# Mutating an antibody Fv against an HI0074 family protein

The starting design was an antibody Fv set against a largely helical surface of its target, a bacterial nucleotidyltransferase substrate binding protein of the HI0074 family. All structures and effects on binding described here are computed judgments of a modelled interface, not measurements.

Target sequence: MLELTSLEKALSSLEQAIVRSQREPMDEEVRDSVIQRFEYSYELSWKMLKRQLEIDSPTPVSIDAMGFKEMIRESAERGLINNPESWFEYRRQRNMTSHAYNEAKAKQVYKTALVFIQDAKTLLQNLKQRNV

Starting design: VH: QVQLVQSGAEVKKPGASVKVSCKAFGYTSTDYVIHWVRQAPGQGLEWVGWIIIEIAYTNYAQKFQGRVTMTRDTSISTAYMELSRLRSDDTAVYYCARSVPYRSPLEIWGQGTMVTVSS VL: DIQMTQSPSSVSASVGDRVTIACRASESEDSSVNWYQQRPGKAPQLLIYAASNLQSGVPSRFSGSGSGTDFTLTINSLQPEDFATYYCQQGDEYYYTFGGGTKLEIK

Predicted structure:
């Protein structure tokens, strides 16, 4: 059985930051808060998605051997996520935050976070249904 | 000015527990990650784990699973690391360090807390 | 977990020398290597992040390079304050790993 409390908290925290950022679009500290919350919300979403595939698989070791793109496509086939291409983009944007950071990169990641929140909430609902 | 200040040195017997604190100064939010890194005398750096302050989510190095607990109290801007069932080879300086975001480098370090485990 | 192999484990050098320290990661991932300096009796300090970027306040005689699995730290004209221990570090989405360290001593 998958524990989802941390993912719930992460997505609630991200959503609150997004709301604040839309009210204060010039506040770089609020924007940076959205970016940080996107990063750990993505990581928790990824961790929960992988754990769910392992739970559902008769051979969990085969899930551990999957590459990133294969795992995302498998998740979509199983109905956990809707659009694999969006999830490829979320990973790319998350990876930008682990390198030298600048204003252009911050704006890109911020825009991605605004789209990500809806897909992440869909994933959370799908995970909840699977773990009743 | 941003800094991390840790609790003082501890002397413990084998089998006991120790709880080290790390207080953040100069921060205006809870949007950071605290890592714990230890260094045995004459040895290198060893990562213990991290805690995402906003949501209290933790991840520990496998070596410490089941013996370490990381917590925080956001009302006083303080993170904690508790290590149980202490052994003599847990003798080390324990550092806290901050990152933003959590995959980032460790930009700010505390002064370290010496924990000595002896009979 | 990613393993980091750092070489040499120690080096003796003179003021003014050029020193190169190597770090090899066991896996090539999207993450990059950070470098830390630790002077005797002090906490580590961030020196270089994301392979090649100097942290604010770090002298320009320090430089980093590398990609994939192979990374280097170079000090181009050693000063007395540079005699310290240097650590590389990399993290994946869950864990951080340090290299074993390189102690830089006065010849």
């Amino acid at each position: 059985m998958l524990e989802l409390t941390s993912l719930e908290k992460a997505l609630s925290s991200l959503e609150q930051a997004i709301v604040r950022s839309q009210r204060e679009p010039m506040d770089e500290e609020v924007r940076d808060s959205v970016i940080q919350r996107f990063e750990y919300s993505y990581e928790l979403s990824w961790k929960m998605l992988k754990r769910q595939l392992e739970i559902d698989s008769p051979t969990p070791v085969s899930i551990d051997a999957m590459g990133f793109k294969e795992m995302i496509r498998e998740s979509a086939e199983r109905g956990l996520i809707n659009n694999p291409e969006s999830w490829f983009e979320y990973r790319r944007q998350r990876n930008m935050t682990s390198h030298a950071y600048n204003e252009a990169k911050a704006k890109q990641v911020y825009k991605t976070a605004l789209v990500f929140i809806q897909d992440a909430k869909t994933l959370l609902q799908n995970l909840k249904q699977r773990n009743v | 000015q941003v800094q991390l200040v840790q609790s003082g040195a501890e002397v413990k017997k084998p089998g006991a527990s120790v709880k080290v604190s790390c207080k953040a100064f100069g921060y205006t939010s809870t949007d950071y990650v605290i890592h714990w890194v230890r260094q045995a005398p004459g040895q290198g750096l060893e990562w213990v784990g991290w805690i995402i302050i906003e949501i209290a989510y933790t991840n520990y190095a496998q070596k410490f699973q089941g013996r370490v607990t990381m917590t925080r109290d956001t009302s006083i801007s303080t993170a904690y690391m508790e290590l149980s069932r202490l052994r003599s080879d847990d003798t080390a300086v324990y550092y806290c360090a901050r990152s933003v975001p959590y995959r980032s480098p460790l930009e700010i370090w505390g002064q370290g807390t010496m924990v000595t485990v002896s009979s | 977990d990613i393993q980091m192999t750092q070489s040499p484990s120690s080096v003796s050098a003179s003021v003014g020398d050029r020193v190169t320290i190597a770090c090899r990661a066991s896996e090539s991932e999207d993450s990059s290597v950070n470098w830390y300096q630790q002077r005797p009796g002090k906490a580590p300090q961030l020196l270089i992040y994301a392979a090649s970027n100097l942290q604010s306040g770090v002298p320009s005689r320090f430089s980093g390079s590398g990609s994939g699995t192979d990374f280097t730290l170079t000090i181009n004209s050693l000063q007395p304050e540079d005699f310290a221990t240097y650590y590389c570090q990399q993290g994946d989405e869950y864990y951080y790993t340090f290299g074993g360290g390189t102690k830089l001593e006065i010849k």

Residues are numbered sequentially along each chain, and those of the antibody are marked VH or VL.

In CDR-H1 and CDR-H2, VH D31 and VH E54 formed salt bridges with target R37, while VH I52, VH I55 and VH Y57 covered a patch around target A10, Y40 and L44. CDR-H3 lay against target E39, E43 and R94. The light chain reached target N95, H99 and A100, and its CDR-L3 met target E43, K47 and R91.

Each step mutated the parent, meaning the best design up to that point, and was judged against it.

## Step 1: VH D31Q

VH D31 was hydrogen bonded to target S33, made a backbone hydrogen bond with Q36 and paired with R37. Changing it to glutamine was predicted to weaken binding greatly.

The variant could not be placed reliably on the target, so its contacts were unknown. Glutamine is longer than aspartate and uncharged, which suggests that a short acid suited the space beside target R37. The parent was retained.

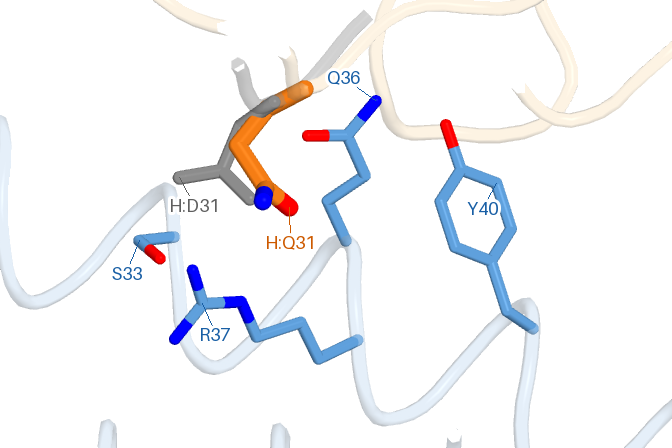
VH D31Q, with the old side chain in gray, the new one in orange, and target S33, Q36, R37 and Y40 in blue. The close-ups each come from a single predicted structure, whose polar contacts are dashed; some don't hold up in repeat predictions, and the text doesn't count them.

## Step 2: VH I55V + VL D30Y

VH I55 rested against target K9, A10 and Y40, and VL D30, in CDR-L1, was hydrogen bonded to target N95. With valine and tyrosine in their places, predicted binding was far weaker.

No dependable model of the complex emerged. Valine may have covered the patch less fully, or tyrosine may have been awkward near target N95, but the effects could not be separated. Neither mutation was kept.

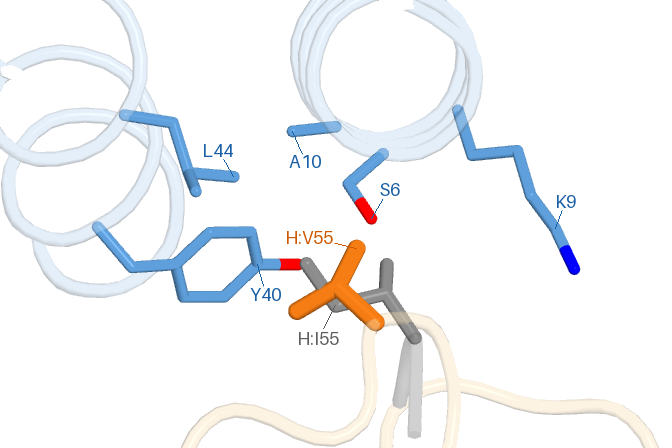
VH I55V beside target S6, K9, A10, Y40 and L44.

## Step 3: VH I52F + VL D30N

This step enlarged VH I52, which leaned on target Y40, and removed the charge from VL D30, the partner of target N95. The pair was predicted to weaken binding severely.

The antibody's position became uncertain. Asparagine keeps the size of aspartate and can still form hydrogen bonds, so crowding by phenylalanine was a plausible cause, although neither mutation was tested alone. The parent stood.

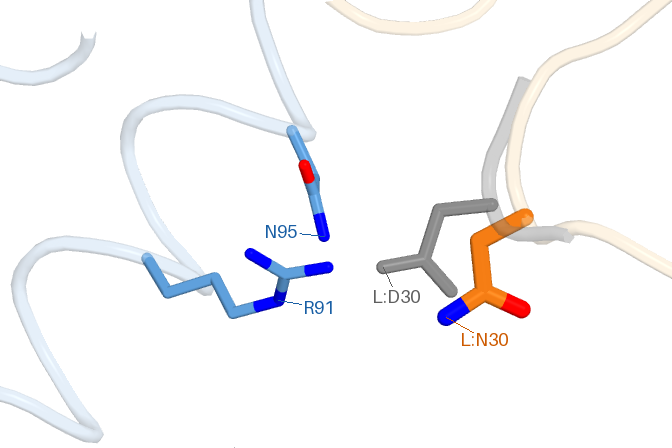
VL D30N near target R91 and N95, with the variant superimposed on the parent's pose.

## Step 4: VH E54Y + VL D30N

Tyrosine replaced VH E54, which had a salt bridge to target R37, and asparagine again replaced VL D30 beside target N95. A large loss of binding strength was predicted.

There was no trustworthy arrangement to inspect. Tyrosine cannot supply the negative charge that complemented target R37, which may have mattered, but a cost from VL D30N could not be excluded. The starting design remained the parent.

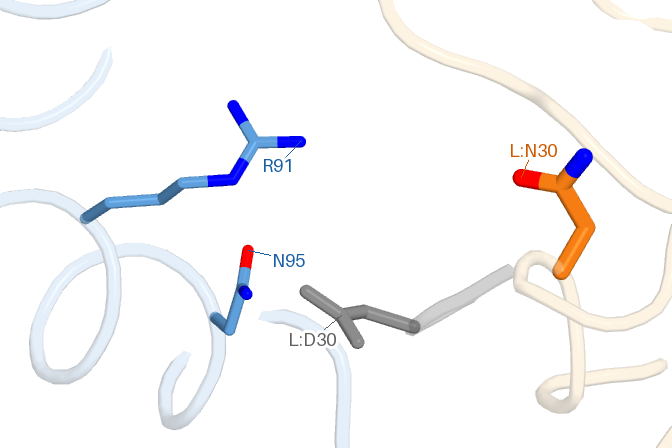
VL D30N from this variant, overlaid on the parent's pose beside target R91 and N95.

## Step 5: VL Y94E

VL Y94, in CDR-L3, lay along target K47. Glutamate at this position was predicted to strengthen binding.

The new side chain kept the contact with target K47, and neighbouring VL E93 gained a salt bridge to target R94. VH P101 eased away from target E39, as did VL D30 from target N95. An acid probably complemented the positive lysine better than a neutral ring had. VL Y94E was carried forward.

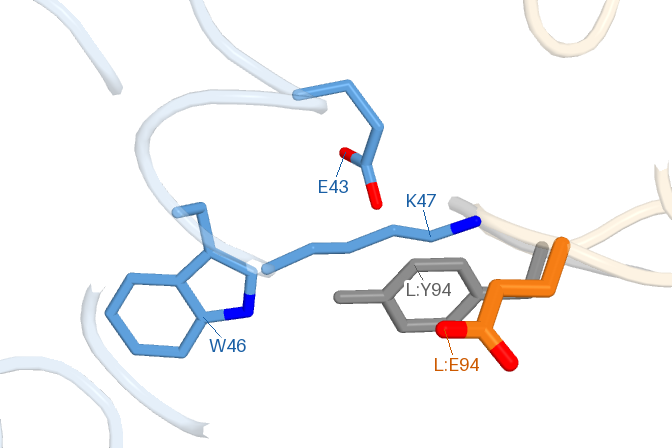
VL Y94E with target E43, W46 and K47.

## Step 6: VL D30Y + VL E93S

In the new parent, VL D30 only grazed target N95. VL E93 formed salt bridges with target R91 and R94, but also pressed against the like-charged E43. Substituting tyrosine and serine, respectively, left predicted binding about the same.

VL Y30 brushed target R94 and N95, and VL S93 had no lasting partner. Elsewhere, VH S104, VH P105 and VL Y49 closed on target H99. These contacts and relief from repulsion may have offset the lost salt bridges. The tolerance of VL D30Y here also cast suspicion on VH I55V in step 2, though the backgrounds differed. The parent was unchanged.

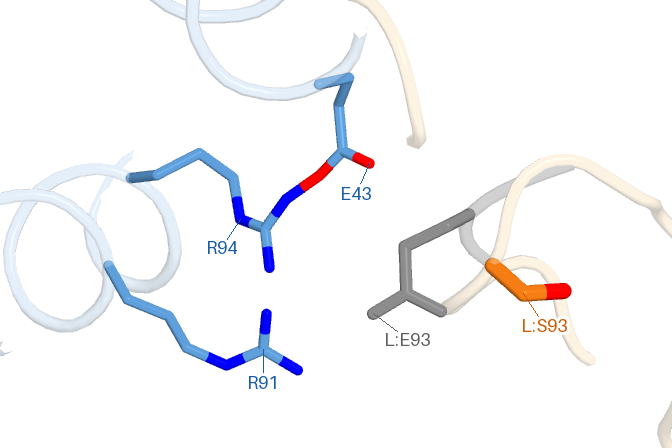
VL E93S alongside target E43, R91 and R94.

## Step 7: VH P101S + VL E93R

VH P101, in CDR-H3, now touched target Q36, while VL E93 still sat among target E43, R91 and R94. Serine at the first site and arginine at the second were predicted to strengthen binding greatly.

VH S101 formed a hydrogen bond to target E39. Further along the loop, VH Y102 bonded to the backbone of target E39 and settled against Y40, and VH R103 bonded to the backbone of target R94. VL R93 made no consistent contact, and VL E94 lost its close packing with target K47.

Exchanging rigid proline for a small hydrogen bond donor may have let CDR-H3 seat more closely, and removing an acid near target E43 may also have helped. The gain belonged to the pair, and both mutations entered the parent.

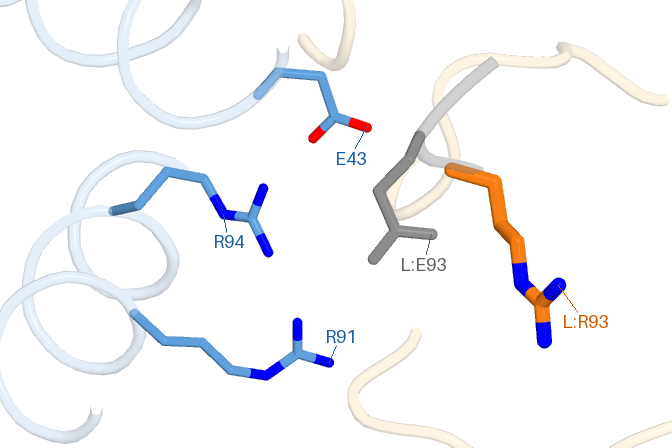
VL E93R shown with target E43, R91 and R94.

## Step 8: VL R93F

VL R93, which had no stable hold on the target, became phenylalanine. The mutation was predicted to strengthen binding.

The ring lay against target E43 and L44. VH E54 gained a hydrogen bond to target S13, while those from VH Y102 to target R94 and from VH R103 to target T97 disappeared. VL D92 replaced VL E94 as the acid close to target E43. A flat, nonpolar ring probably helped by covering the leucine and the aliphatic part of the glutamate. This variant became the parent.

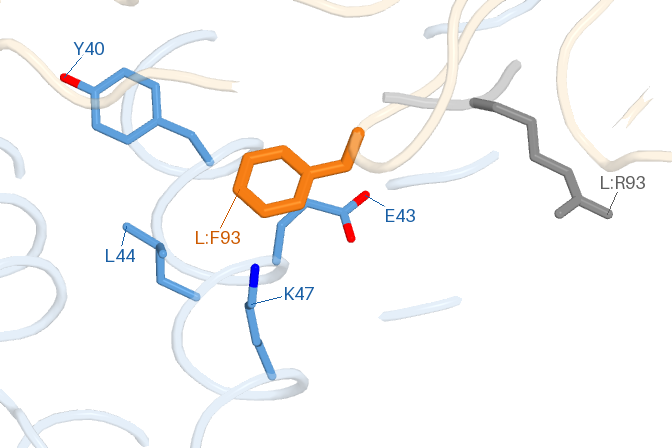
VL R93F among target Y40, E43, L44 and K47, with the previous binder superimposed on the new pose.

## Step 9: VL F93Y

This mutation added a hydroxyl to VL F93, the ring resting on target E43 and L44. Binding was predicted to weaken sharply.

VL Y93 touched target E43 but no longer L44. VL E94 lost a salt bridge to target K47, and VH E54 its bond to target S13. Hydrogen bonds appeared from VH Y102 to target R94 and from VL D30 to target N95. A hydroxyl is costly to bury without a partner, and it may have displaced the ring from the leucine. Phenylalanine stayed.

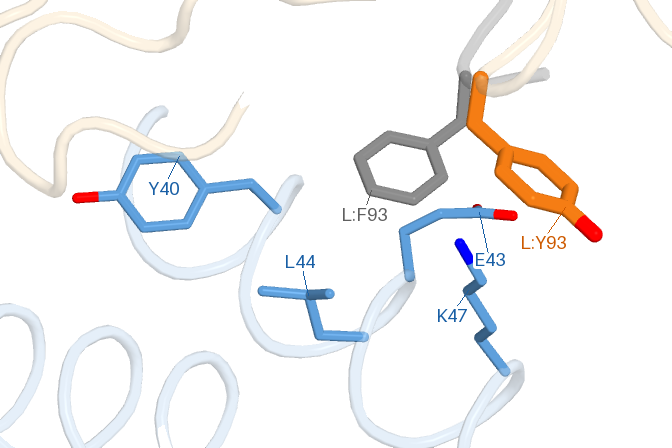
VL F93Y next to target Y40, E43, L44 and K47.

## Step 10: VH S101T + VL F93L

Threonine replaced VH S101, the hydrogen bond partner of target E39, and leucine replaced VL F93 over target E43 and L44. Together they were predicted to weaken binding.

VH T101 touched target E39 without bonding to it, and VL L93 found no steady footing. VH Y57 also lost its hydrogen bond to target K47, although VH Y102 regained one to target R94. The extra methyl may have misdirected the threonine hydroxyl, and leucine may have lacked the ring's reach. Either could have contributed, and both were dropped.

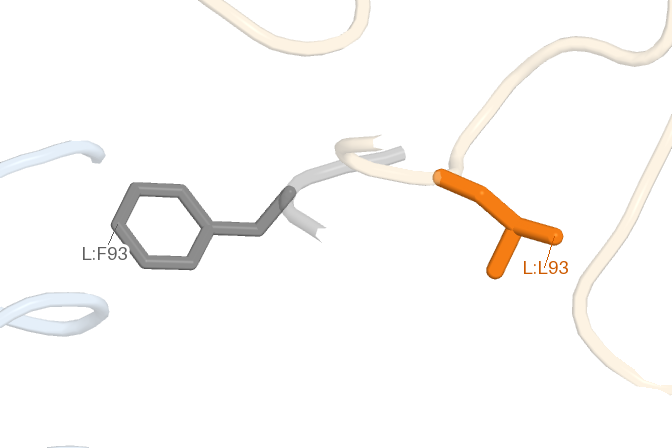
VL F93L, with the parent overlaid on the new pose and no target residue near enough to be drawn.

## Step 11: VH E54W

VH E54 was hydrogen bonded to target S13 and lay along R37, with which it formed a salt bridge. Predicted binding weakened when tryptophan took its place.

The indole still rested on target R37, but both polar interactions were gone. Ring contact apparently could not replace them, even with a new salt bridge between VL E29 and target R91. The parent kept its glutamate.

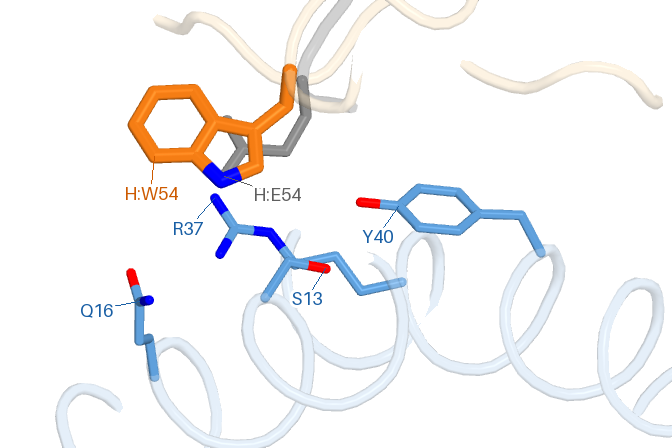
VH E54W with target S13, Q16, R37 and Y40.

## Step 12: VH Y57T

VH Y57 spanned target S6 and L44 and made a hydrogen bond to K47. Shortening it to threonine was predicted to weaken binding.

VH T57 touched and hydrogen bonded to target S6, but reached neither L44 nor K47. The salt bridge from VL E94 to target K47 was lost too. The length of tyrosine seemed necessary to bridge this part of the surface, and the mutation was set aside.

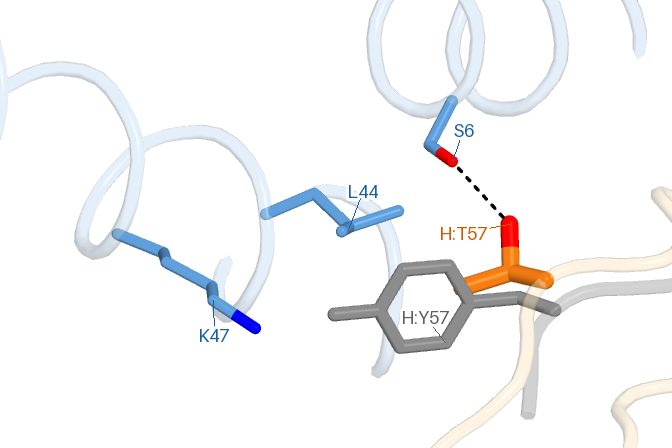
VH Y57T near target S6, L44 and K47.

## Step 13: VH D31S + VH R103N

VH D31 engaged target S33 and R37. VH R103 lay against target R94, despite their shared charge, and bonded to its backbone. With serine and asparagine at these respective sites, the prediction was weaker binding.

VH S31 only skimmed target S33, Q36 and R37, and VH N103 made glancing contact with target E39, R94, T97 and S98. VH E54 also lost its bond to target S13. Both smaller, neutral residues probably fell short of their partners, though their shares of the loss were unresolved. Neither was adopted.

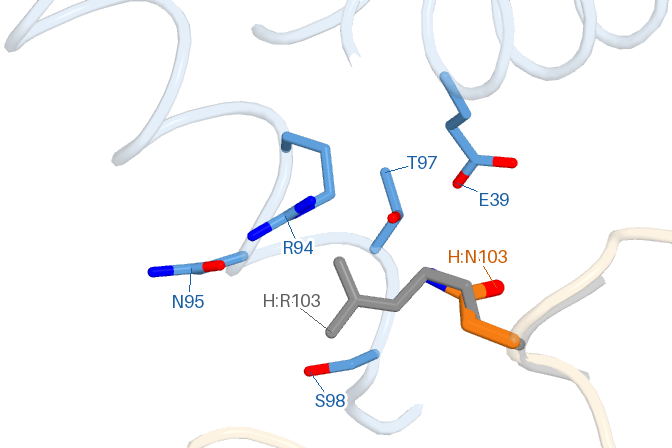
VH R103N amid target E39, R94, N95, T97 and S98.

## Step 14: VL D30Q

VL D30 made only faint contact with target R91, N95 and S98. Glutamine was predicted to leave binding essentially unchanged.

VL Q30 was similarly loose beside target N95 and S98, suggesting that this position contributed little in this parent. The mutation was not carried forward.

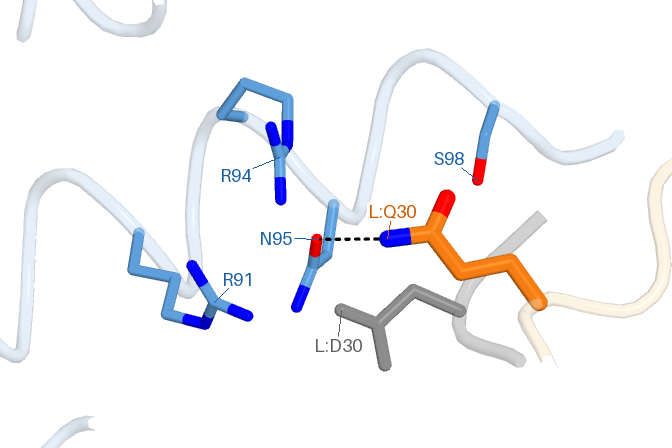
VL D30Q beside target R91, R94, N95 and S98.

## The resulting design and what the target wants

The best design was the variant from step 8, which differed from the start by VH P101S + VL E93F + VL Y94E. Its interface was modelled with confidence, and it was predicted to bind far more strongly than the starting design.

Final design: VH: QVQLVQSGAEVKKPGASVKVSCKAFGYTSTDYVIHWVRQAPGQGLEWVGWIIIEIAYTNYAQKFQGRVTMTRDTSISTAYMELSRLRSDDTAVYYCARSVSYRSPLEIWGQGTMVTVSS VL: DIQMTQSPSSVSASVGDRVTIACRASESEDSSVNWYQQRPGKAPQLLIYAASNLQSGVPSRFSGSGSGTDFTLTINSLQPEDFATYYCQQGDFEYYTFGGGTKLEIK

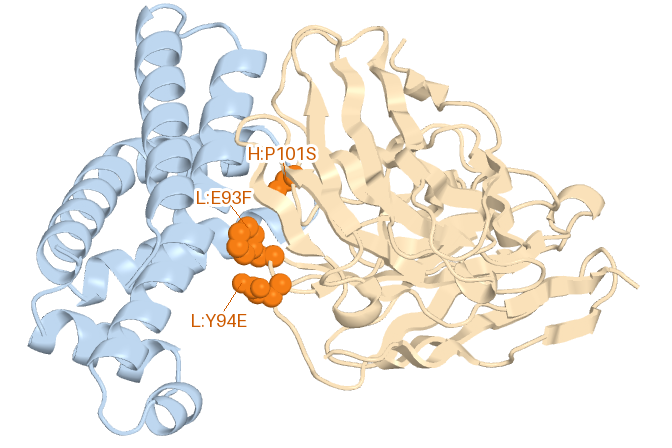
The whole final complex, with the target in pale blue, the binder in pale orange and side chains that differ from the start as orange spheres.

The predictions favored acids facing target R37 and K47: aspartate at VH 31 and glutamate at VH 54 and VL 94. Around target L44 they favored a long tyrosine at VH 57 and a nonpolar phenylalanine at VL 93. In CDR-H3, the preferred design had a small hydrogen bond donor, VH S101, at target E39, with VH Y102 across target E39, Y40 and E43, and VH R103 reaching the backbone of target R94. Isoleucines at VH 52 and VH 55 covered target Y40. Support for these CDR-H3 residues and isoleucines was less direct, resting on paired mutations or contacts alone.

The changes to avoid, by the same predictions, were neutralizing the acids beside target R37, shortening VH Y57 and adding a hydroxyl to VL F93. VL 30 appeared tolerant once it was only loosely engaged.